# Side-chain swaps in a minibinder against a YdhG-like protein

The target was a YdhG-like domain-containing protein from Bacteroidota.

Target sequence: MLRDIDAWFENKSEPAKGCLLAMRTLLVHYNPHITEAWKYRMPFYCYDGKMCCYLWTDKKTGQPYLGIVEGKNIHHPLLQPGERARMSILPLSPAADLPMDTLREILDKMLRWYETAAKKRLK

Starting binder: MSELEKQAYAAIQAIQRTIRLKHKLSKIVGKEEAKEIGEIAKRIIKALQRLVYLLMQEVKRRKAQ

Every structure and outcome here was computed, and nothing was measured.

## 1. R20->M + Q49->V

The binder carrying R20->M + Q49->V ranked worse than the start, which remained the template for further swaps. In the binder's first helix, R20 had hydrogen-bonded to the target's loop backbone at P94, A95 and A96 and formed a salt bridge with D97. Methionine could do neither and lay against target P15 instead. Position 49, in the second helix, only grazed target T25 with either residue, so losing the arginine was the likelier cause.

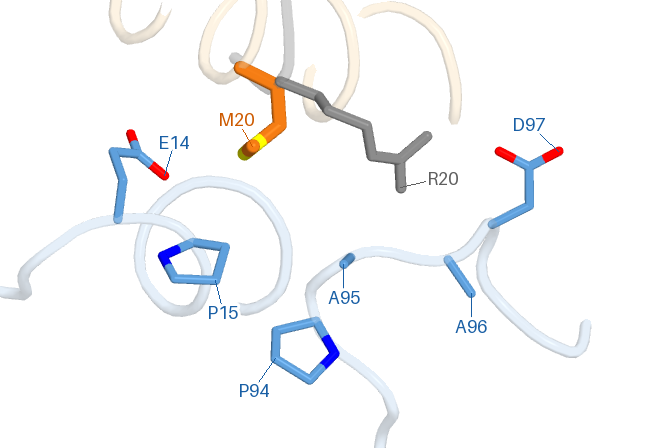
R20->M near target P15 and P94 to D97, with the old side chain gray, the new one orange and target residues blue. In every panel, a dashed line is a polar contact in that particular model; a bond that most other predictions lack is treated as absent in the text.

## 2. Q13->N

With Q13->N the modelled interface improved, and this candidate became the template. The shorter amide on the first helix kept the hydrogen bond to the target's L98 backbone and the contact with D97, but gave up packing against L98 and M100. Elsewhere, binder I15 reached target L21, while R20 lost its bond to target A96. Asparagine may have let the helix settle more comfortably.

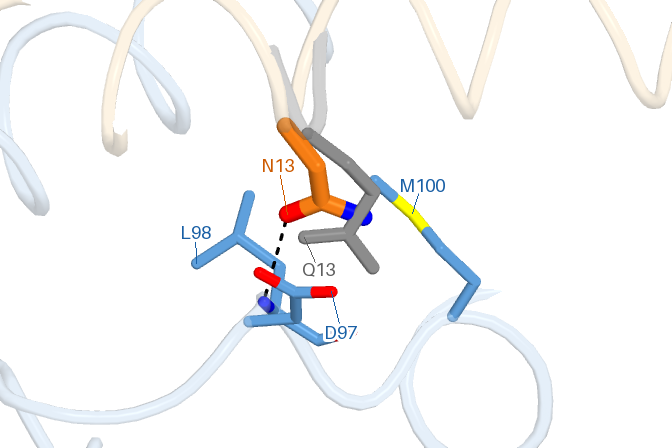
Q13->N beside target D97, L98 and M100.

## 3. V52->L

The V52->L candidate was predicted to bind more weakly and was set aside. Leucine met target T25 and H29 from the second helix, just as valine had. Contacts shifted along the first helix, however, with I12, I15 and Q16 losing target M100, L21 and G18 respectively, although I12 and Q16 found other partners. The extra bulk perhaps nudged the whole binder.

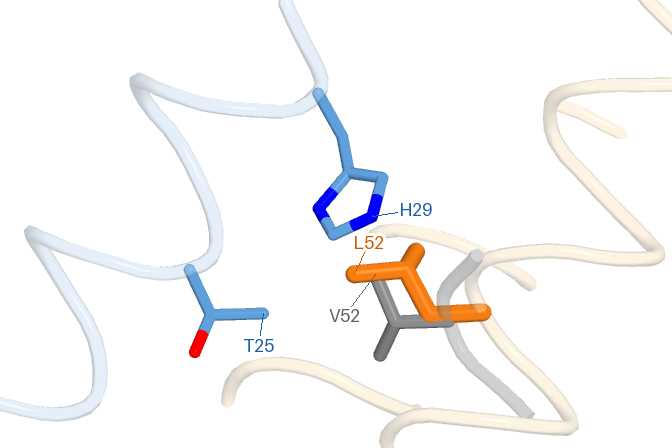
V52->L against target T25 and H29.

## 4. I19->T + Q49->M

Pairing I19->T + Q49->M left the ranking about level, and the template stood. Threonine on the first helix kept isoleucine's contacts with target E14 and G18 but lost L21. Methionine packed against that same leucine, which Q49 had only brushed, so the two swaps may have offset each other.

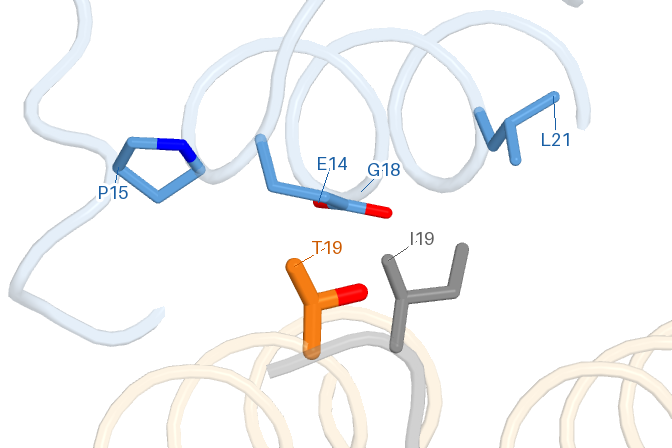
I19->T among target E14, P15, G18 and L21.

## 5. H23->N

H23->N made no appreciable difference to the ranking and was not kept. Both side chains rested against target E14 from late in the first helix, suggesting that this contact did not need a ring.

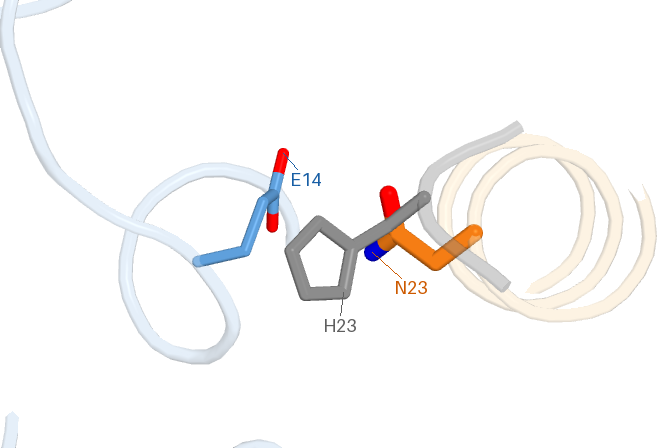
H23->N next to target E14.

## 6. I12->L + Q16->M

The modelled interface deteriorated with I12->L + Q16->M, and both first-helix swaps were dropped. Leucine retained isoleucine's contacts with target A22, L26 and M100 and added T25. Methionine packed more widely than Q16 but could not replace its hydrogen bonds to the target backbone at P94 and A96. Leaving those backbone groups without their partner was a plausible cost, though neither swap was tested alone.

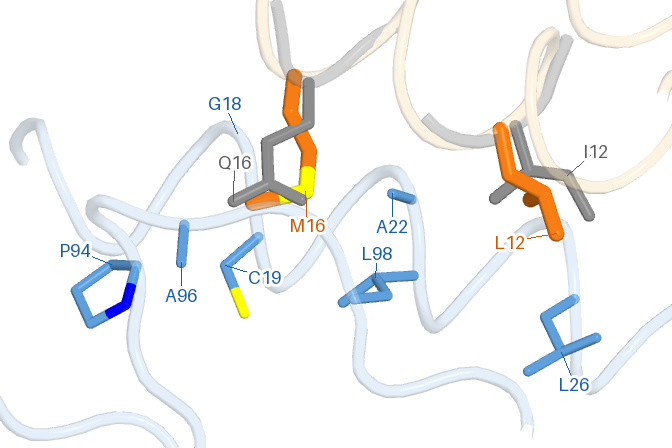
I12->L + Q16->M with target C19, A22, L26, P94 and A96.

## 7. Y9->V

Y9->V ranked worse, so tyrosine stayed. Its ring had stretched from the first helix across target L26, M100 and R104, whereas valine reached only M100. Binder I12 also lost its hold on that methionine. The short, branched side chain apparently gave up useful packing with nothing to compensate.

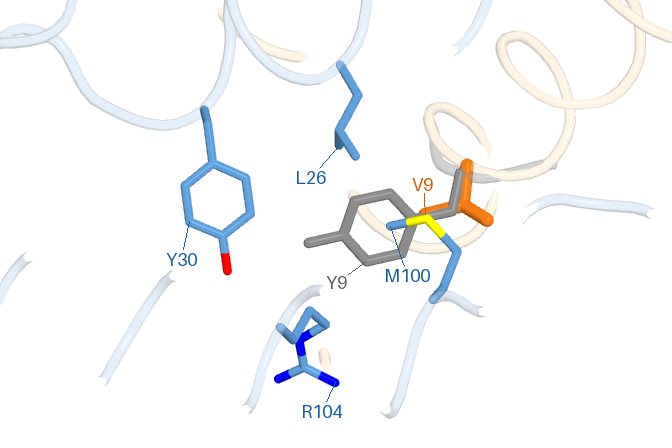
Y9->V facing target L26, Y30, M100 and R104.

## 8. I19->W + Q49->Y

Predicted binding was essentially unchanged by I19->W + Q49->Y, and neither was adopted. Tryptophan traded target E14 for K17 while keeping G18 and L21. Tyrosine, like the glutamine before it, merely skimmed the target. Aromatic bulk at these sites brought no evident benefit.

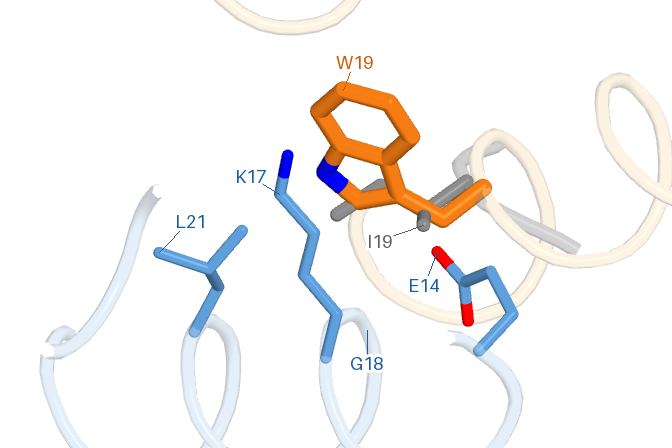
I19->W near target E14, K17, G18 and L21.

## 9. N13->D + V52->R

The candidate with N13->D + V52->R ranked far worse and was discarded. It could not be placed reliably on the target, so only the old contacts offered clues. N13 had sat against target D97, where aspartate would bring two negative charges together. V52 had fitted against target T25 and H29, where even leucine was unfavorable and a long, charged arginine would probably be harder to house. Either swap could have been responsible.

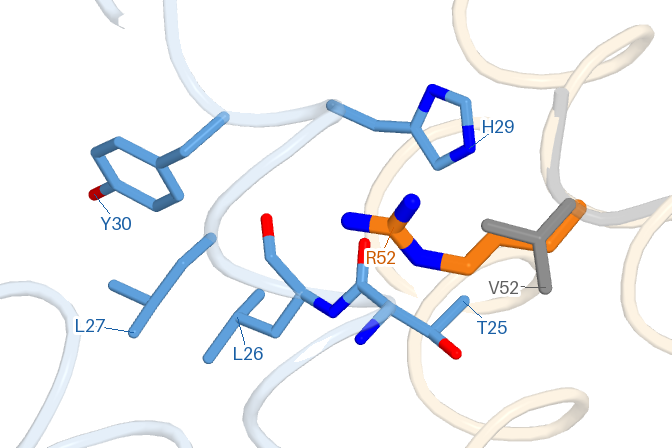
V52->R, laid onto the template's pose, near target T25, L26, H29 and Y30.

## 10. Y9->E + K60->F

With Y9->E + K60->F the binder was predicted to bind more tightly, and both swaps joined N13 in the template. Glutamate gave up tyrosine's contact with target L26 but kept M100 and formed a salt bridge with R104. Near the end of the second helix, lysine had touched only target P32, while phenylalanine spread over Y30, N31 and P32. Charge pairing and broader packing were both credible contributors.

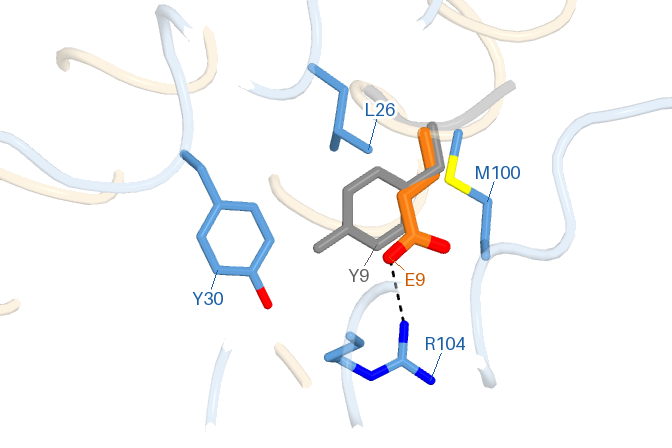
Y9->E facing target L26, Y30, M100 and R104.

## 11. Y53->L + F60->I

Y53->L + F60->I ranked worse than the new template and went no further. Leucine still met target H29, as tyrosine had. Isoleucine held only target P32, losing Y30 and N31, and binder I12 slipped off target M100. This pointed to the value of a broad ring at position 60, although removing the ring at 53 may also have mattered.

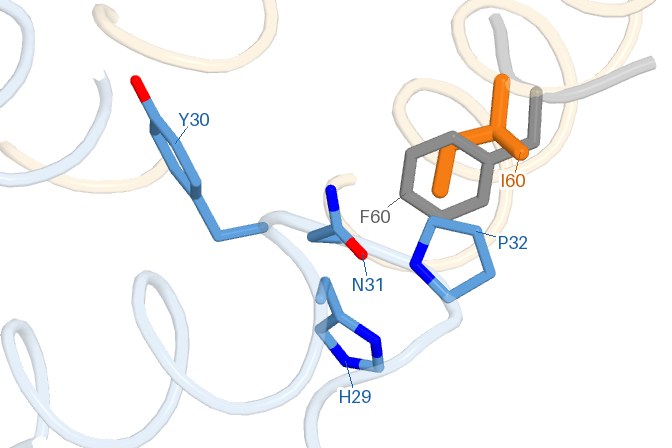
F60->I beside target H29, Y30, N31 and P32.

## 12. I15->Y + R20->K

Under I15->Y + R20->K the modelled interface deteriorated sharply, leaving the template as it was. On the first helix, tyrosine lay against target L21 and A22 in place of isoleucine's T25, and binder I12 lost its contact with that alanine. Lysine bonded to the target backbone from P94 to A96 but lacked arginine's salt bridge to D97. Binder E9 also came close to the like-charged target D101. Crowding and poorer charge pairing may have acted together.

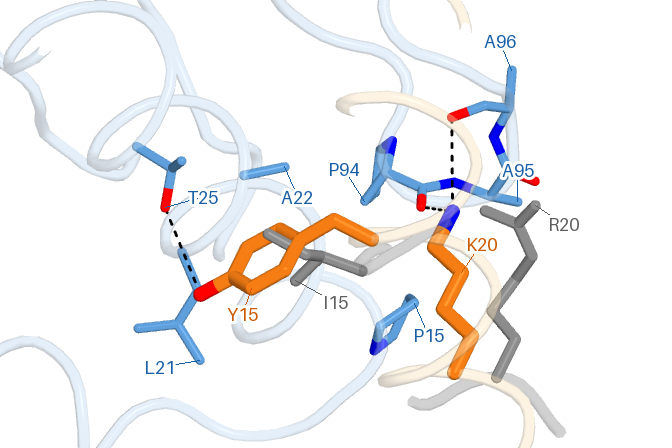
I15->Y + R20->K with target L21, A22, T25 and P94 to A96.

## 13. M1->W + Q49->L

Much weaker binding was predicted for M1->W + Q49->L, which was rejected. At the binder's N-terminus, methionine had leaned on target R104, but tryptophan found no lasting partner. Leucine packed against target T25, which glutamine had scarcely reached. These modest changes did not explain so large a drop.

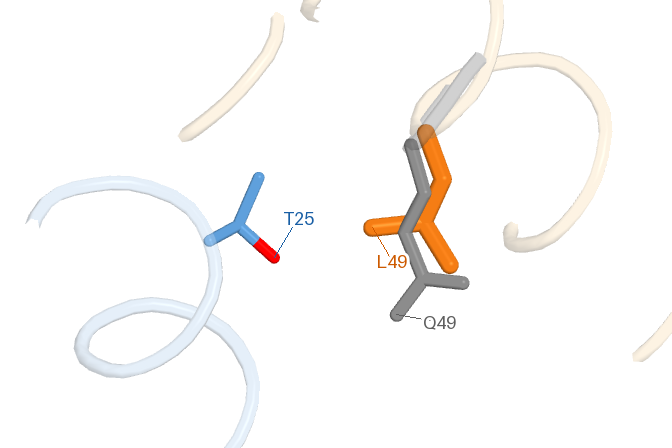
Q49->L next to target T25.

## 14. Q16->L + R17->L

The double swap Q16->L + R17->L ranked worse and was not carried forward. L16 touched target G18, D97 and L98 but lacked glutamine's hydrogen bonds to the P94 and A96 backbone. Next along the helix, L17 gave up the salt bridge to target D97 and made no consistent contact. As with methionine at 16, hydrophobic packing seemed a poor substitute for polar bonds to this loop.

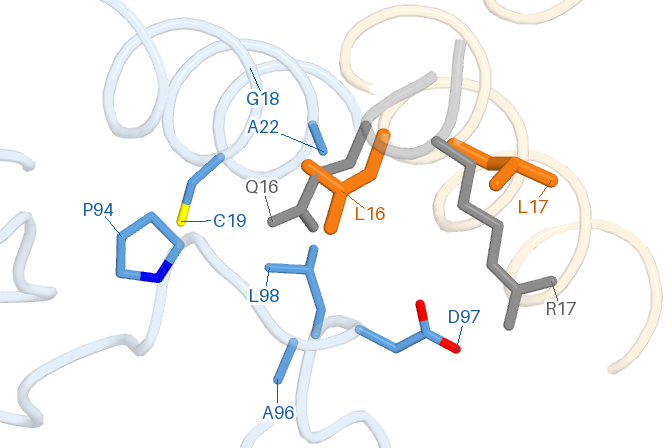
Q16->L + R17->L near target G18, P94, A96, D97 and L98.

## 15. E9->I + Y53->F

E9->I + Y53->F ranked on a par with the template, which was retained. Isoleucine kept target M100 but lost the salt bridge to R104, and phenylalanine met target H29 as tyrosine had. Unless the swaps cancelled out, neither that bridge nor the tyrosine hydroxyl was essential here.

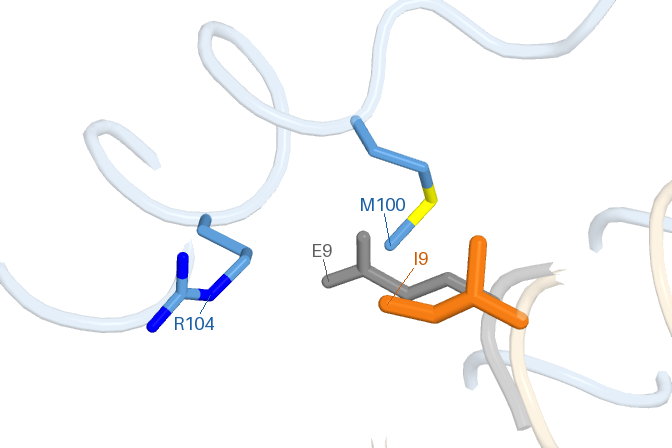
E9->I beside target M100 and R104.

## 16. H23->Y

The modelled interface was no better or worse for H23->Y, so histidine remained. Tyrosine made the same contact with target E14. Together with the asparagine result, this suggested a tolerant position.

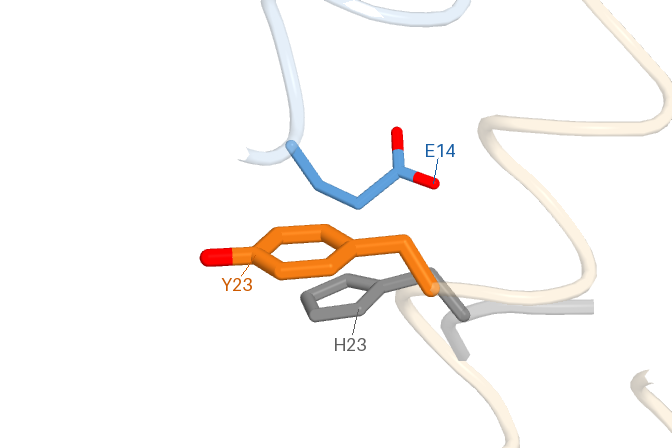
H23->Y next to target E14.

## 17. E9->D + I19->G

The E9->D + I19->G candidate ranked far better and became the template. Aspartate preserved both the packing against target M100 and the salt bridge to R104. Glycine only brushed target E14 and G18, where isoleucine had pressed against G18. Meanwhile, binder I15 gained target L21 and A22, and N13 gained packing against target L98. Shorter side chains may have let the first helix sit closer, but their separate contributions could not be resolved.

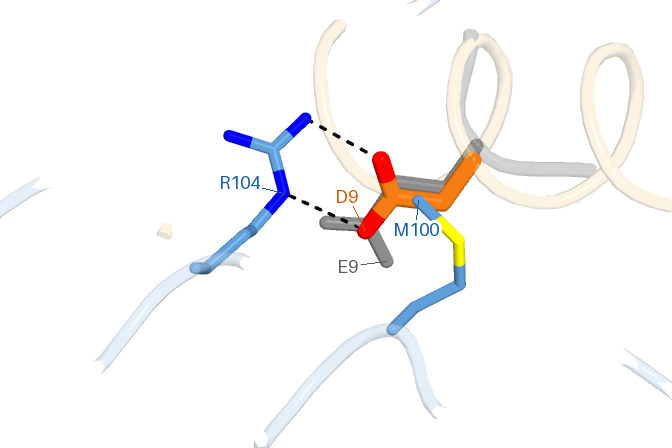
E9->D beside target M100 and R104.

## What the predictions favor

The best design combined Q13->N + K60->F + I19->G + Y9->D, the last by way of glutamate. It ranked far better than the start, and its interface was predicted with confidence.

Final binder: MSELEKQADAAINAIQRTGRLKHKLSKIVGKEEAKEIGEIAKRIIKALQRLVYLLMQEVFRRKAQ

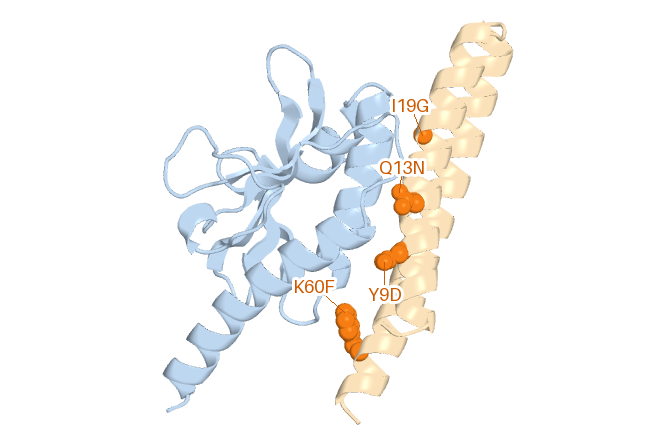
The final complex, with the target pale blue, the binder pale orange and side chains that differ from the start as orange spheres.

Along the target's P94 to L98 loop, the predictions favored polar partners: a short amide at binder position 13, glutamine at 16 for the backbone, and arginines at 17 and 20 for target D97. Beside them, medium-sized hydrophobic residues suited the target's helical face, with binder I12 covering target A22, L26 and M100, and I15 covering target L21, A22 and T25. A short acid at 9, paired with target R104, did best in combination with glycine at 19.

On the second helix, the preference was for compact valine at 52, against target T25 and H29, and an aromatic ring at 60, across target H29 to P32. Binder Q49 ended up hydrogen-bonded to target T25, while position 23 tolerated both replacements tried.

The poorer candidates, many of them double swaps, argued against hydrophobic replacements at binder positions 16, 17 and 20, lysine at 20, an acid at 13, valine at 9, and extra bulk at 15 or 52. Tryptophan at 1 together with leucine at 49 was also strongly disfavored.